Student: What surface does the binder cover on this target, the RICIN domain-containing protein from Streptomyces?

Tutor: A patch made mostly of loops, with a few strand residues at one side. The minibinder lays two helices and a loop across it. Every structure and every effect on binding that we discuss is a computational prediction, with no measurement behind it.

Student: Here is the target: MEPSGDPVAKAAEVQGALPAPAATGPVTGSGGRCVDVTGGSSADGTALQLHPCNGTPAQAWTVPGDGTLRAYGKCMDVRGGAVADGTVVQLYQCNGTPAQAWTPLPDRTLRNVKSGRCLHAEGGSADGAKLLIRACTAGAEQQWKLPG

And the starting binder: ESALERRARLPIKFYENGANHYRRALRKLERGEEDDDEFGYTYDELEEEIEITIRIVNRLIRKYRRLGAPRRLIRRLYRLRRRLRRLLRRVNQ

Backbone model:
């Protein structure tokens, strides 16, 4: 057991670490545009893109607190569980693997747990820019704001 | 059930589903069934995935022990880690 015996410090640690309720809303990135499930298709393997924010279910992401980002009840996923630079990010049935786990960092990047690479908008702020993983640079193409 | 308890159950459940996923993948490999869908692991790929998941589970154990989570949830995480370690040993056979 690692926690200190100080009851005030223990109470503050527990209180300050209580999870926020799950949030649902847009994930916004470069140019203020939204992460979008291409064509509004909930099929496994559907690529993700940047798109003007439009308030549709294709841009409604739930952050439940388990490390996933979910749309249509499915997970933001690195295709094939690959780790290579440039691997496509897609919608896929949640399967409990680290390819579907994402860490938001203080520099506003989203780091994929399996690959250690960051969510990246290929081609910058263009509409329809494909989302993929790339080495983390914290550049404009890797700046994300989660809902909540 | 407390708010901490409800939130802690979420990543535990997620990675329990992961262990099920790895078990199915390993059974395919043991039968010599390879295919090219997203769940078509090689033994090396499956080994790596399970090792990463064990590291994540270790972090969750440390986090929720520090936060004072009930012993029932901590035991659930230990059981998950044991399942993953058992799968890893089979992969390395």
């Amino acid at each position: 057991m690692e926690p200190s015996g100080d009851p005030v410090a223990k109470a503050a640690e527990v209180q300050g670490a209580l999870p926020a309720p799950a949030a649902t809303g847009p994930v916004t990135g470069s140019g203020g545009r939204c992460v979008d499930v291409t064509g509004g298709s909930s099929a496994d393997g559907t690529a993700l893109q940047l798109h003007p924010c439009n308030g549709t279910p294709a841009q409604a992401w739930t952050v439940p607190g388990d490390g996933t980002l979910r749309a249509y009840g499915k997970c933001m996923d690195v295709r094939g569980g690959a780790v290579a630079d440039g691997t496509v990010v897609q919608l896929y049935q949640c399967n409990g693997t680290p390819a579907q786990a994402w860490t938001p960092l203080p520099d506003r990047t989203l780091r994929n747990v399996k690959s250690g690479r960051c969510l990246h908008a290929e081609g910058g702020s263009a509409d329809g820019a494909k989302l993929l993983i790339r080495a983390c640079t914290a550049g404009a193409e890797q700046q994300w704001k989660l809902p909540g | 059930e407390s708010a901490l308890e409800r939130r802690a159950r979420l990543p535990i459940k997620f990675y329990e589903n992961g262990a099920n996923h790895y078990r199915r993948a390993l059974r395919k490999l043991e039968r010599g069934e390879e295919d090219d869908d997203e769940f078509g692991y090689t033994y090396d790929e499956l080994e790596e995935e399970i090792e990463i998941t064990i590291r994540i589970v270790n972090r969750l154990i440390r986090k929720y022990r520090r936060l004072g989570a009930p012993r029932r949830l901590i035991r659930r995480l230990y059981r998950l880690r044991r399942r993953l370690r058992r799968l890893l040993r089979r992969v390395n056979q």

The first step is Y22F, in the binder's first helix, where Tyr22 rests against the target's Thr97. What happens?

Tutor: It ranks far worse, and the complex has no reliable predicted arrangement. Only a hydroxyl is removed, which suggests that group matters, but the contacts don't show why.

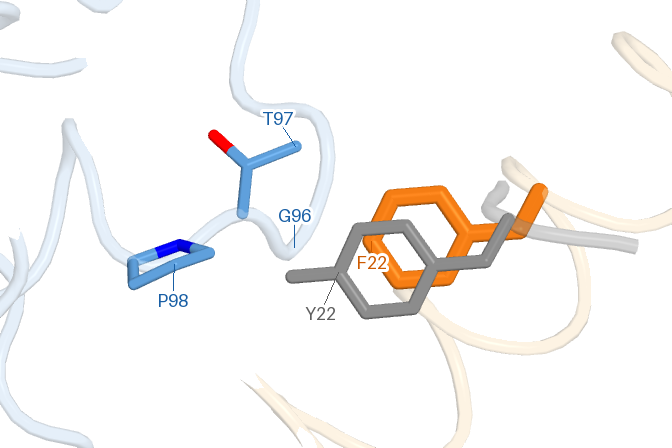
Y22F near target Gly96, Thr97 and Pro98, with the old side chain gray, the new one orange and target residues blue. In every panel, a dashed line is a polar contact in that particular model; some don't hold up in repeat predictions, and the text doesn't count them.

Student: What about G18T? Gly18, in the same helix, only grazes the target's Asn95 and Gly96.

Tutor: It is predicted to be very harmful, again leaving the binder's placement uncertain. Glycine lets a helix lie close to another surface, and a branched threonine may not fit the gap.

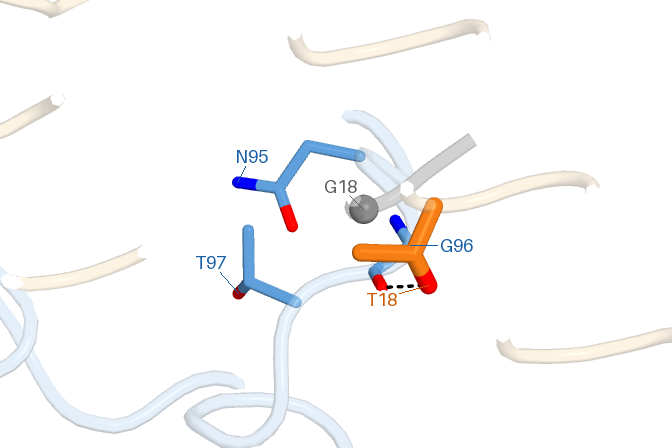
G18T beside target Asn95, Gly96 and Thr97.

Student: In the binder's loop, Phe39 packs against the target's Tyr92. How does F39Y do?

Tutor: It ranks better and becomes the running best. Tyr39 keeps the Tyr92 contact and also meets the target's Asp77, forming a hydrogen bond with it. Elsewhere, binder Asp37 hydrogen-bonds to Tyr92, and binder Leu10 reaches target Gly65. Tyrosine probably suits the spot because it offers a ring to the aromatic neighbor and a hydroxyl to the acidic one.

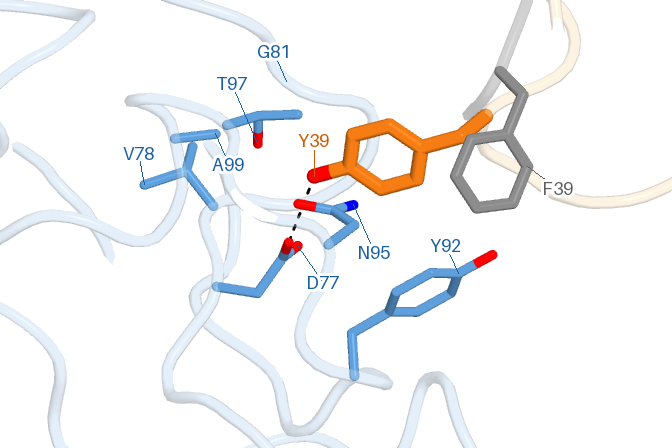
F39Y with target Asp77, Val78, Tyr92 and surrounding residues.

Student: On that design, take P11K. Pro11, in the first helix, brushes the target's Gly65 and Asp66.

Tutor: The result is expected to be a stronger binder, so Lys11 is carried forward with Tyr39. The lysine packs against Asp66 and the binder shifts: its Arg6 gains a hydrogen bond to the backbone of target Pro64, while its Asp37 loses the one to Tyr92. A positive charge near an aspartate may help, as may removing a proline from a helix.

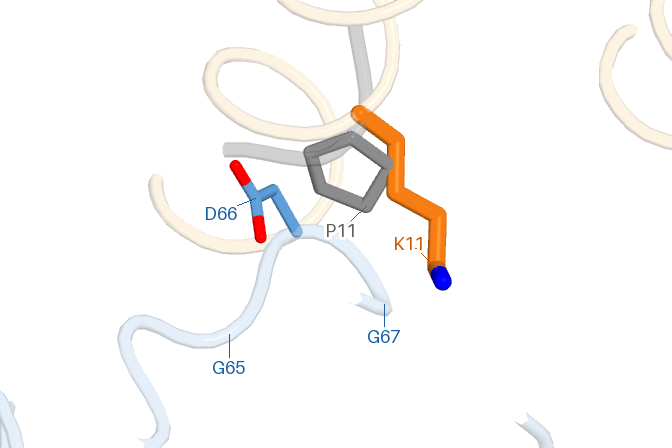
P11K next to target Gly65, Asp66 and Gly67.

Student: Back at binder Gly18, still just skimming target Asn95 and Gly96, what does G18R do?

Tutor: It ranks far below the running best, with no trustworthy model of the complex. Threonine and arginine differ greatly yet both fare badly, so lack of room is the simplest inference.

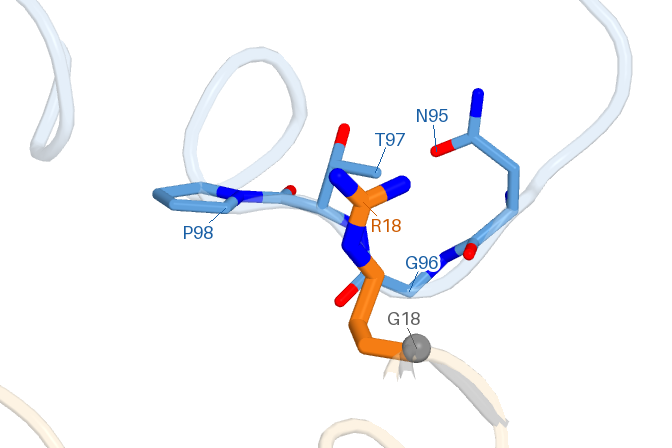
G18R, laid onto the earlier design's pose, near target Asn95, Gly96, Thr97 and Pro98.

Student: And Y15D? Tyr15, also in the first helix, lightly touches the target's Gly96, Ala101 and Val113.

Tutor: That is predicted to be harmful. Asp15 retains only a faint contact with Gly96. The ring may loosely cover the nonpolar Ala101 and Val113, which a short, charged side chain cannot do.

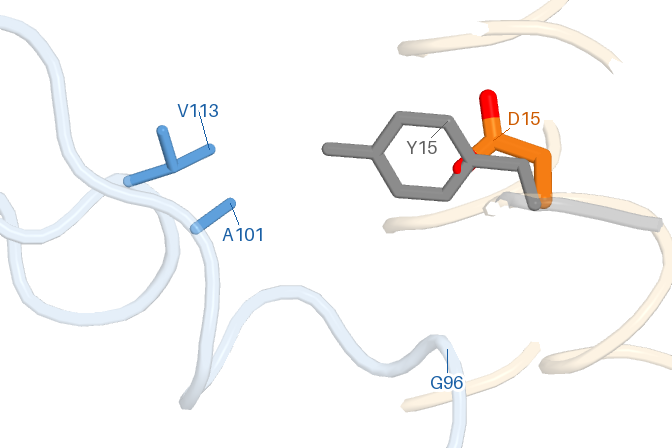
Y15D with target Gly96, Ala101 and Val113.

Student: Next is Y22E, replacing the binder tyrosine that leans on target Thr97.

Tutor: Expect a much weaker binder. Glu22 finds no lasting contact with the target. Binder Leu10 also leaves target Gly65 and Asp66, although binder Glu38 picks up target Arg79. Losing the ring may contribute, but that cannot be the whole story, since phenylalanine kept it.

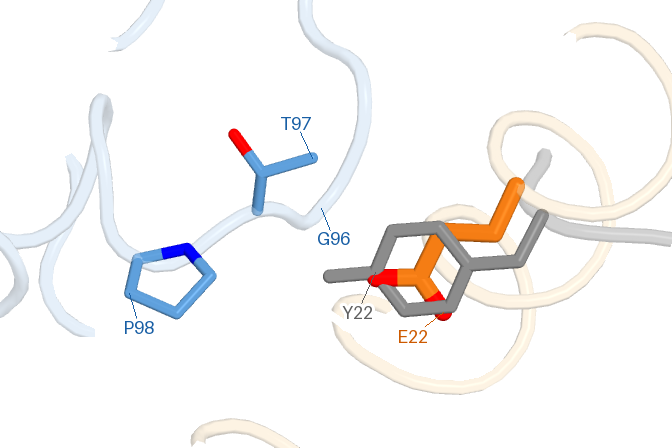
Y22E near target Gly96, Thr97 and Pro98.

Student: In the binder's second helix, Ile56 sits against the target's Pro98 and Val113. What comes of I56F?

Tutor: It ranks much worse. Phe56 holds on to Val113 but loses Pro98, which binder Tyr15 now contacts. Both side chains are hydrophobic, so shape is the likely issue: a broad ring may not nestle against both partners as isoleucine does.

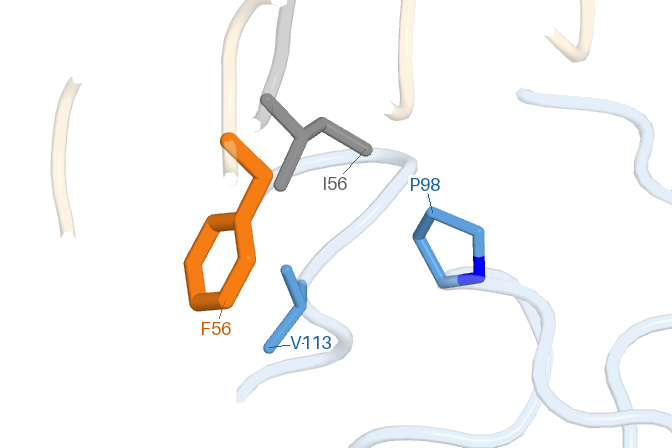
I56F beside target Pro98 and Val113.

Student: Now Y22F again, this time with Tyr39 and Lys11 in the binder. Tyr22 is still against target Thr97.

Tutor: Once more it is predicted to be very harmful. Here Phe22 does pack on Thr97, while binder Asp37 gains a hydrogen bond to target Tyr92 and binder Tyr39 reaches target Gly81. These contacts don't account for the drop, but two backgrounds now point to the hydroxyl.

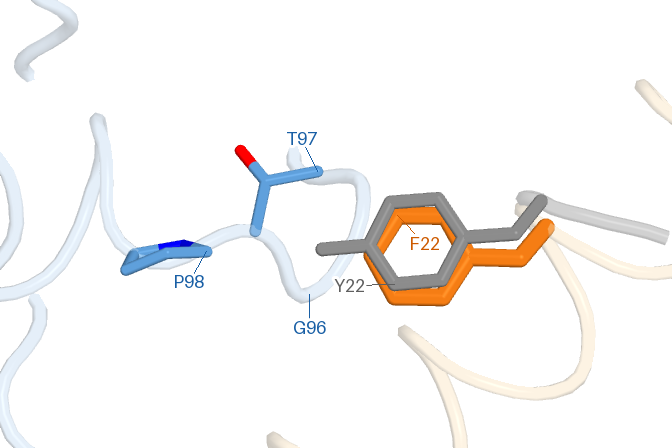
Y22F in the later design, with target Gly96, Thr97 and Pro98.

Student: What about K11N, where the binder's lysine lies against target Asp66?

Tutor: It is expected to be a far weaker binder. Asn11 still touches Asp66, and binder Tyr39 even adds a contact with target Gly81 and a hydrogen bond to the Val78 backbone. Lysine's charge and good fit in helices may both matter, as asparagine and proline lack them, but the contacts leave the size of the loss unexplained.

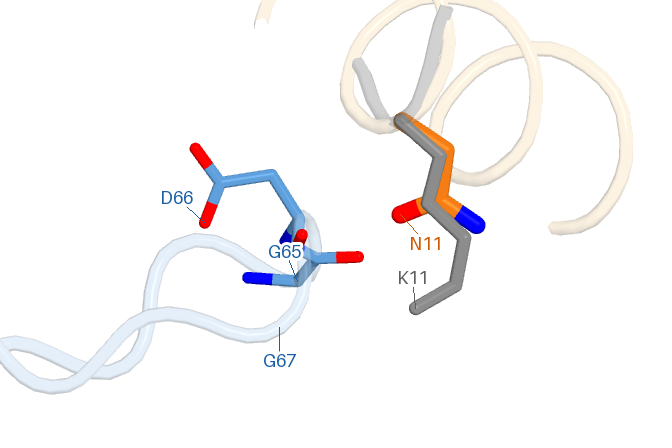
K11N next to target Gly65, Asp66 and Gly67.

Student: Ile52, in the binder's second helix, only just reaches target Pro98 and Lys114. How does I52L fare?

Tutor: It is predicted to be helpful, and Leu52 joins the running best. It packs against both Pro98 and Lys114. In the binder's loop, Asp37 regains its hydrogen bond to target Tyr92, and Tyr39 contacts target Gly81 and hydrogen-bonds to the Val78 backbone. Leucine branches farther from the backbone than isoleucine, which probably puts its bulk where those two partners can meet it.

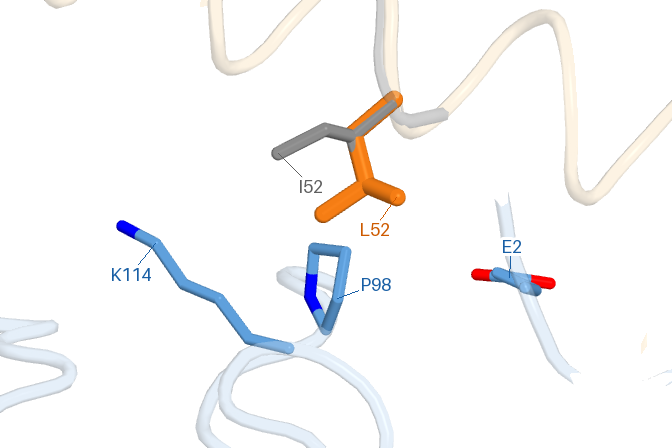
I52L with target Glu2, Pro98 and Lys114, the old binder laid onto the new pose.

Student: A turn away, binder Glu49 packs on target Lys114 and forms a salt bridge with it. What does E49F do?

Tutor: This one ranks worse. Phe49 lies against Thr97, Pro98 and Lys114, but the salt bridge is gone. Binder Phe14 also loses target Gln100, binder His21 loses Thr97, and Tyr39 loses its bond to Val78. The added packing apparently doesn't repay the lost charge pair and the disturbance elsewhere.

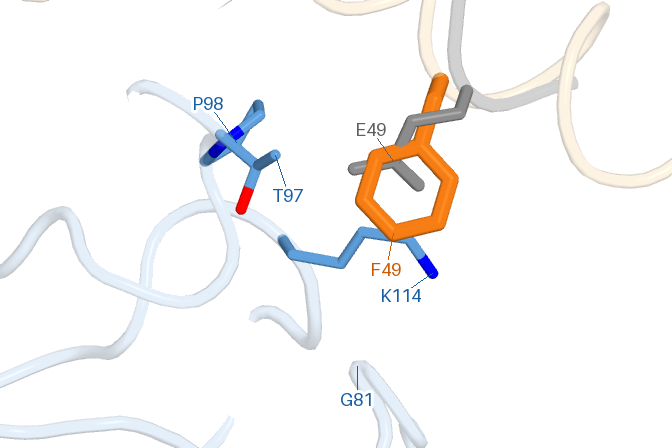
E49F among target Gly81, Thr97, Pro98 and Lys114.

Student: And R6Q? Arg6, early in the first helix, hydrogen-bonds to the backbone of target Pro64.

Tutor: It is predicted to be harmless but no gain, so Arg6 stays. Gln6 gives up that bond and rests against target Pro19. At this edge of the interface, one contact seems as good as the other.

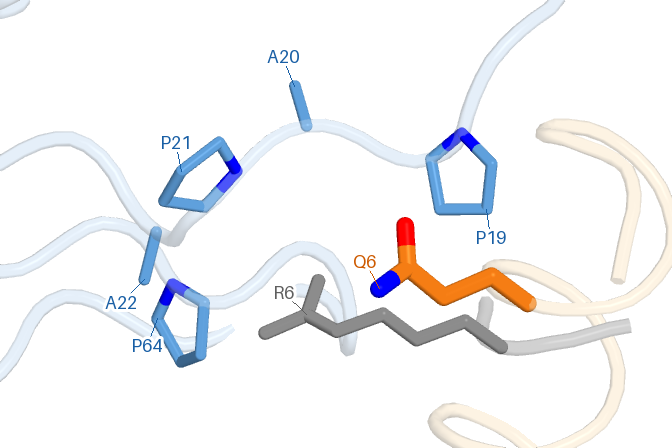
R6Q near target Pro19, Ala20 and Pro64.

Student: Then E38D, in the binder's loop. Glu38 packs on target Arg79, Gly80 and Tyr92, hydrogen-bonds to Gln90 and the Gly80 backbone, and sits near the like-charged Asp77.

Tutor: The ranking is about the same, and Glu38 remains. Asp38 touches only Tyr92, packing on it and hydrogen-bonding to it through the backbone. Relief from repulsion with Asp77 may offset the lost contacts.

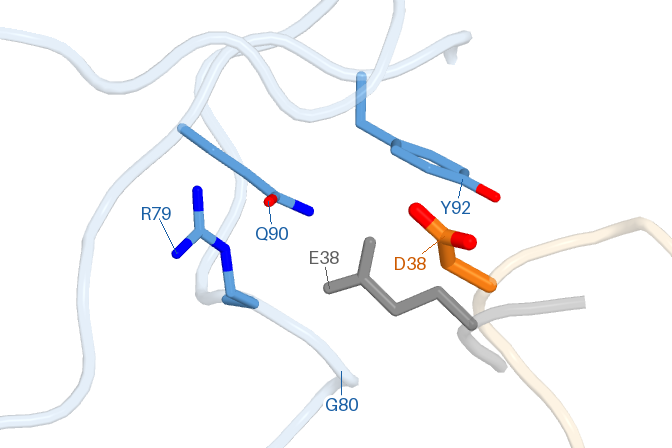
E38D with target Arg79, Gly80, Gln90 and Tyr92.

Student: What about R7Y? Arg7, in the first helix, makes only glancing contact with target Leu18 and Gly65.

Tutor: The prediction is essentially unchanged, so it isn't adopted. Tyr7 packs against Gly65, while binder Arg6 loses its bond to target Pro64. The two may cancel, or neither may count for much.

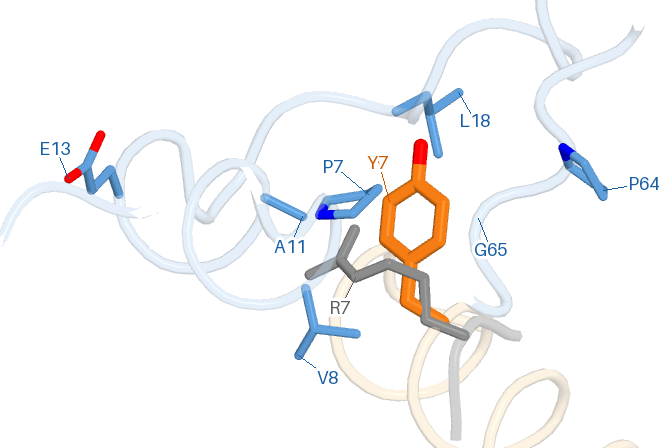
R7Y with target Leu18, Pro64, Gly65 and nearby residues.

Student: How does E49N do, at the binder glutamate that pairs with target Lys114?

Tutor: It is expected to be a weaker binder. Asn49 hydrogen-bonds to Lys114 but cannot form a salt bridge, and binder Tyr39 again loses its bond to target Val78. With a nonpolar and a polar replacement both falling short, the negative charge looks important.

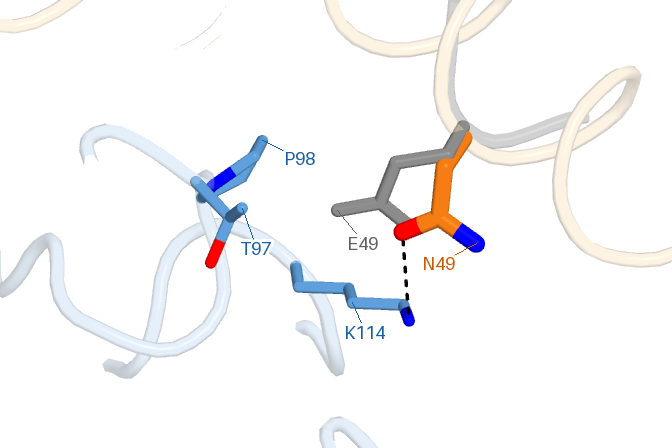
E49N near target Thr97, Pro98 and Lys114.

Student: And Y22R? In the running best, binder Tyr22 only grazes target Thr97 and Pro98.

Tutor: It ranks far worse. Arg22 hydrogen-bonds to the backbone of target Asn95. Binder Glu49 gains a hydrogen bond to Thr97 but stops packing on Lys114, and binder His21 loses Thr97. Tyrosine's ring and hydroxyl together may help hold this region in shape, though its light contact with the target doesn't explain such sensitivity.

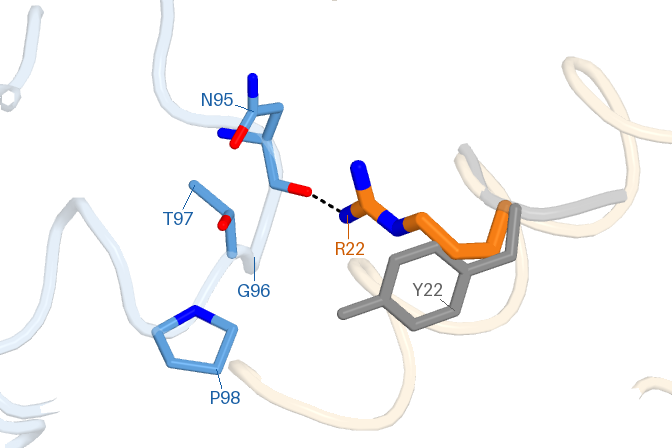
Y22R beside target Asn95, Gly96, Thr97 and Pro98.

Student: Which design is best overall?

Tutor: The one carrying P11K/F39Y/I52L, which ranks far better than the start and has a confidently predicted interface.

Its sequence is: ESALERRARLKIKFYENGANHYRRALRKLERGEEDDDEYGYTYDELEEEIELTIRIVNRLIRKYRRLGAPRRLIRRLYRLRRRLRRLLRRVNQ

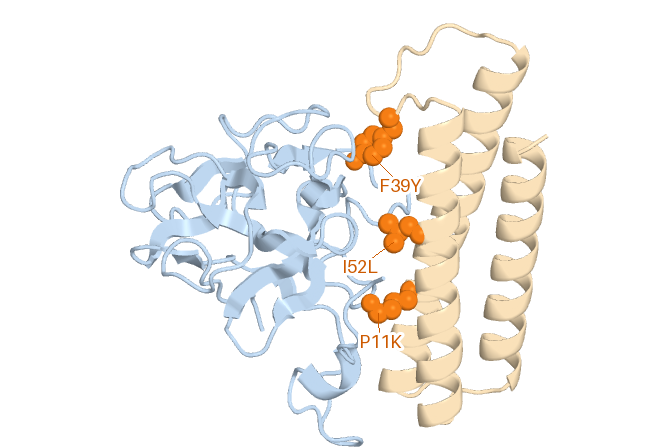
The final complex, with the target pale blue, the binder pale orange and the side chains that differ from the start as orange spheres.

Student: So what does this target want from a binder?

Tutor: Against the target's Pro98, Val113 and Lys114, the predictions favor aliphatic side chains of the right shape, binder Leu52 and Ile56, with the negative Glu49 beside them. They favor a tyrosine at binder position 39, bridging target Tyr92 and Asp77, and a lysine at position 11, facing target Asp66.

Along the target loop around Gly96, they favor keeping binder Gly18, Tyr22 and Tyr15, however light their contacts look. Binder Phe14 and His21 also pack there, and binder Arg59 forms a salt bridge with target Glu2, but none of these is varied. Binder positions 6, 7 and 38 each tolerate the substitution tried.

The predictions argue against adding bulk at binder position 18, a phenylalanine at 56, removing the charge at 11 or 49, an aspartate at 15, and replacing Tyr22, even with phenylalanine.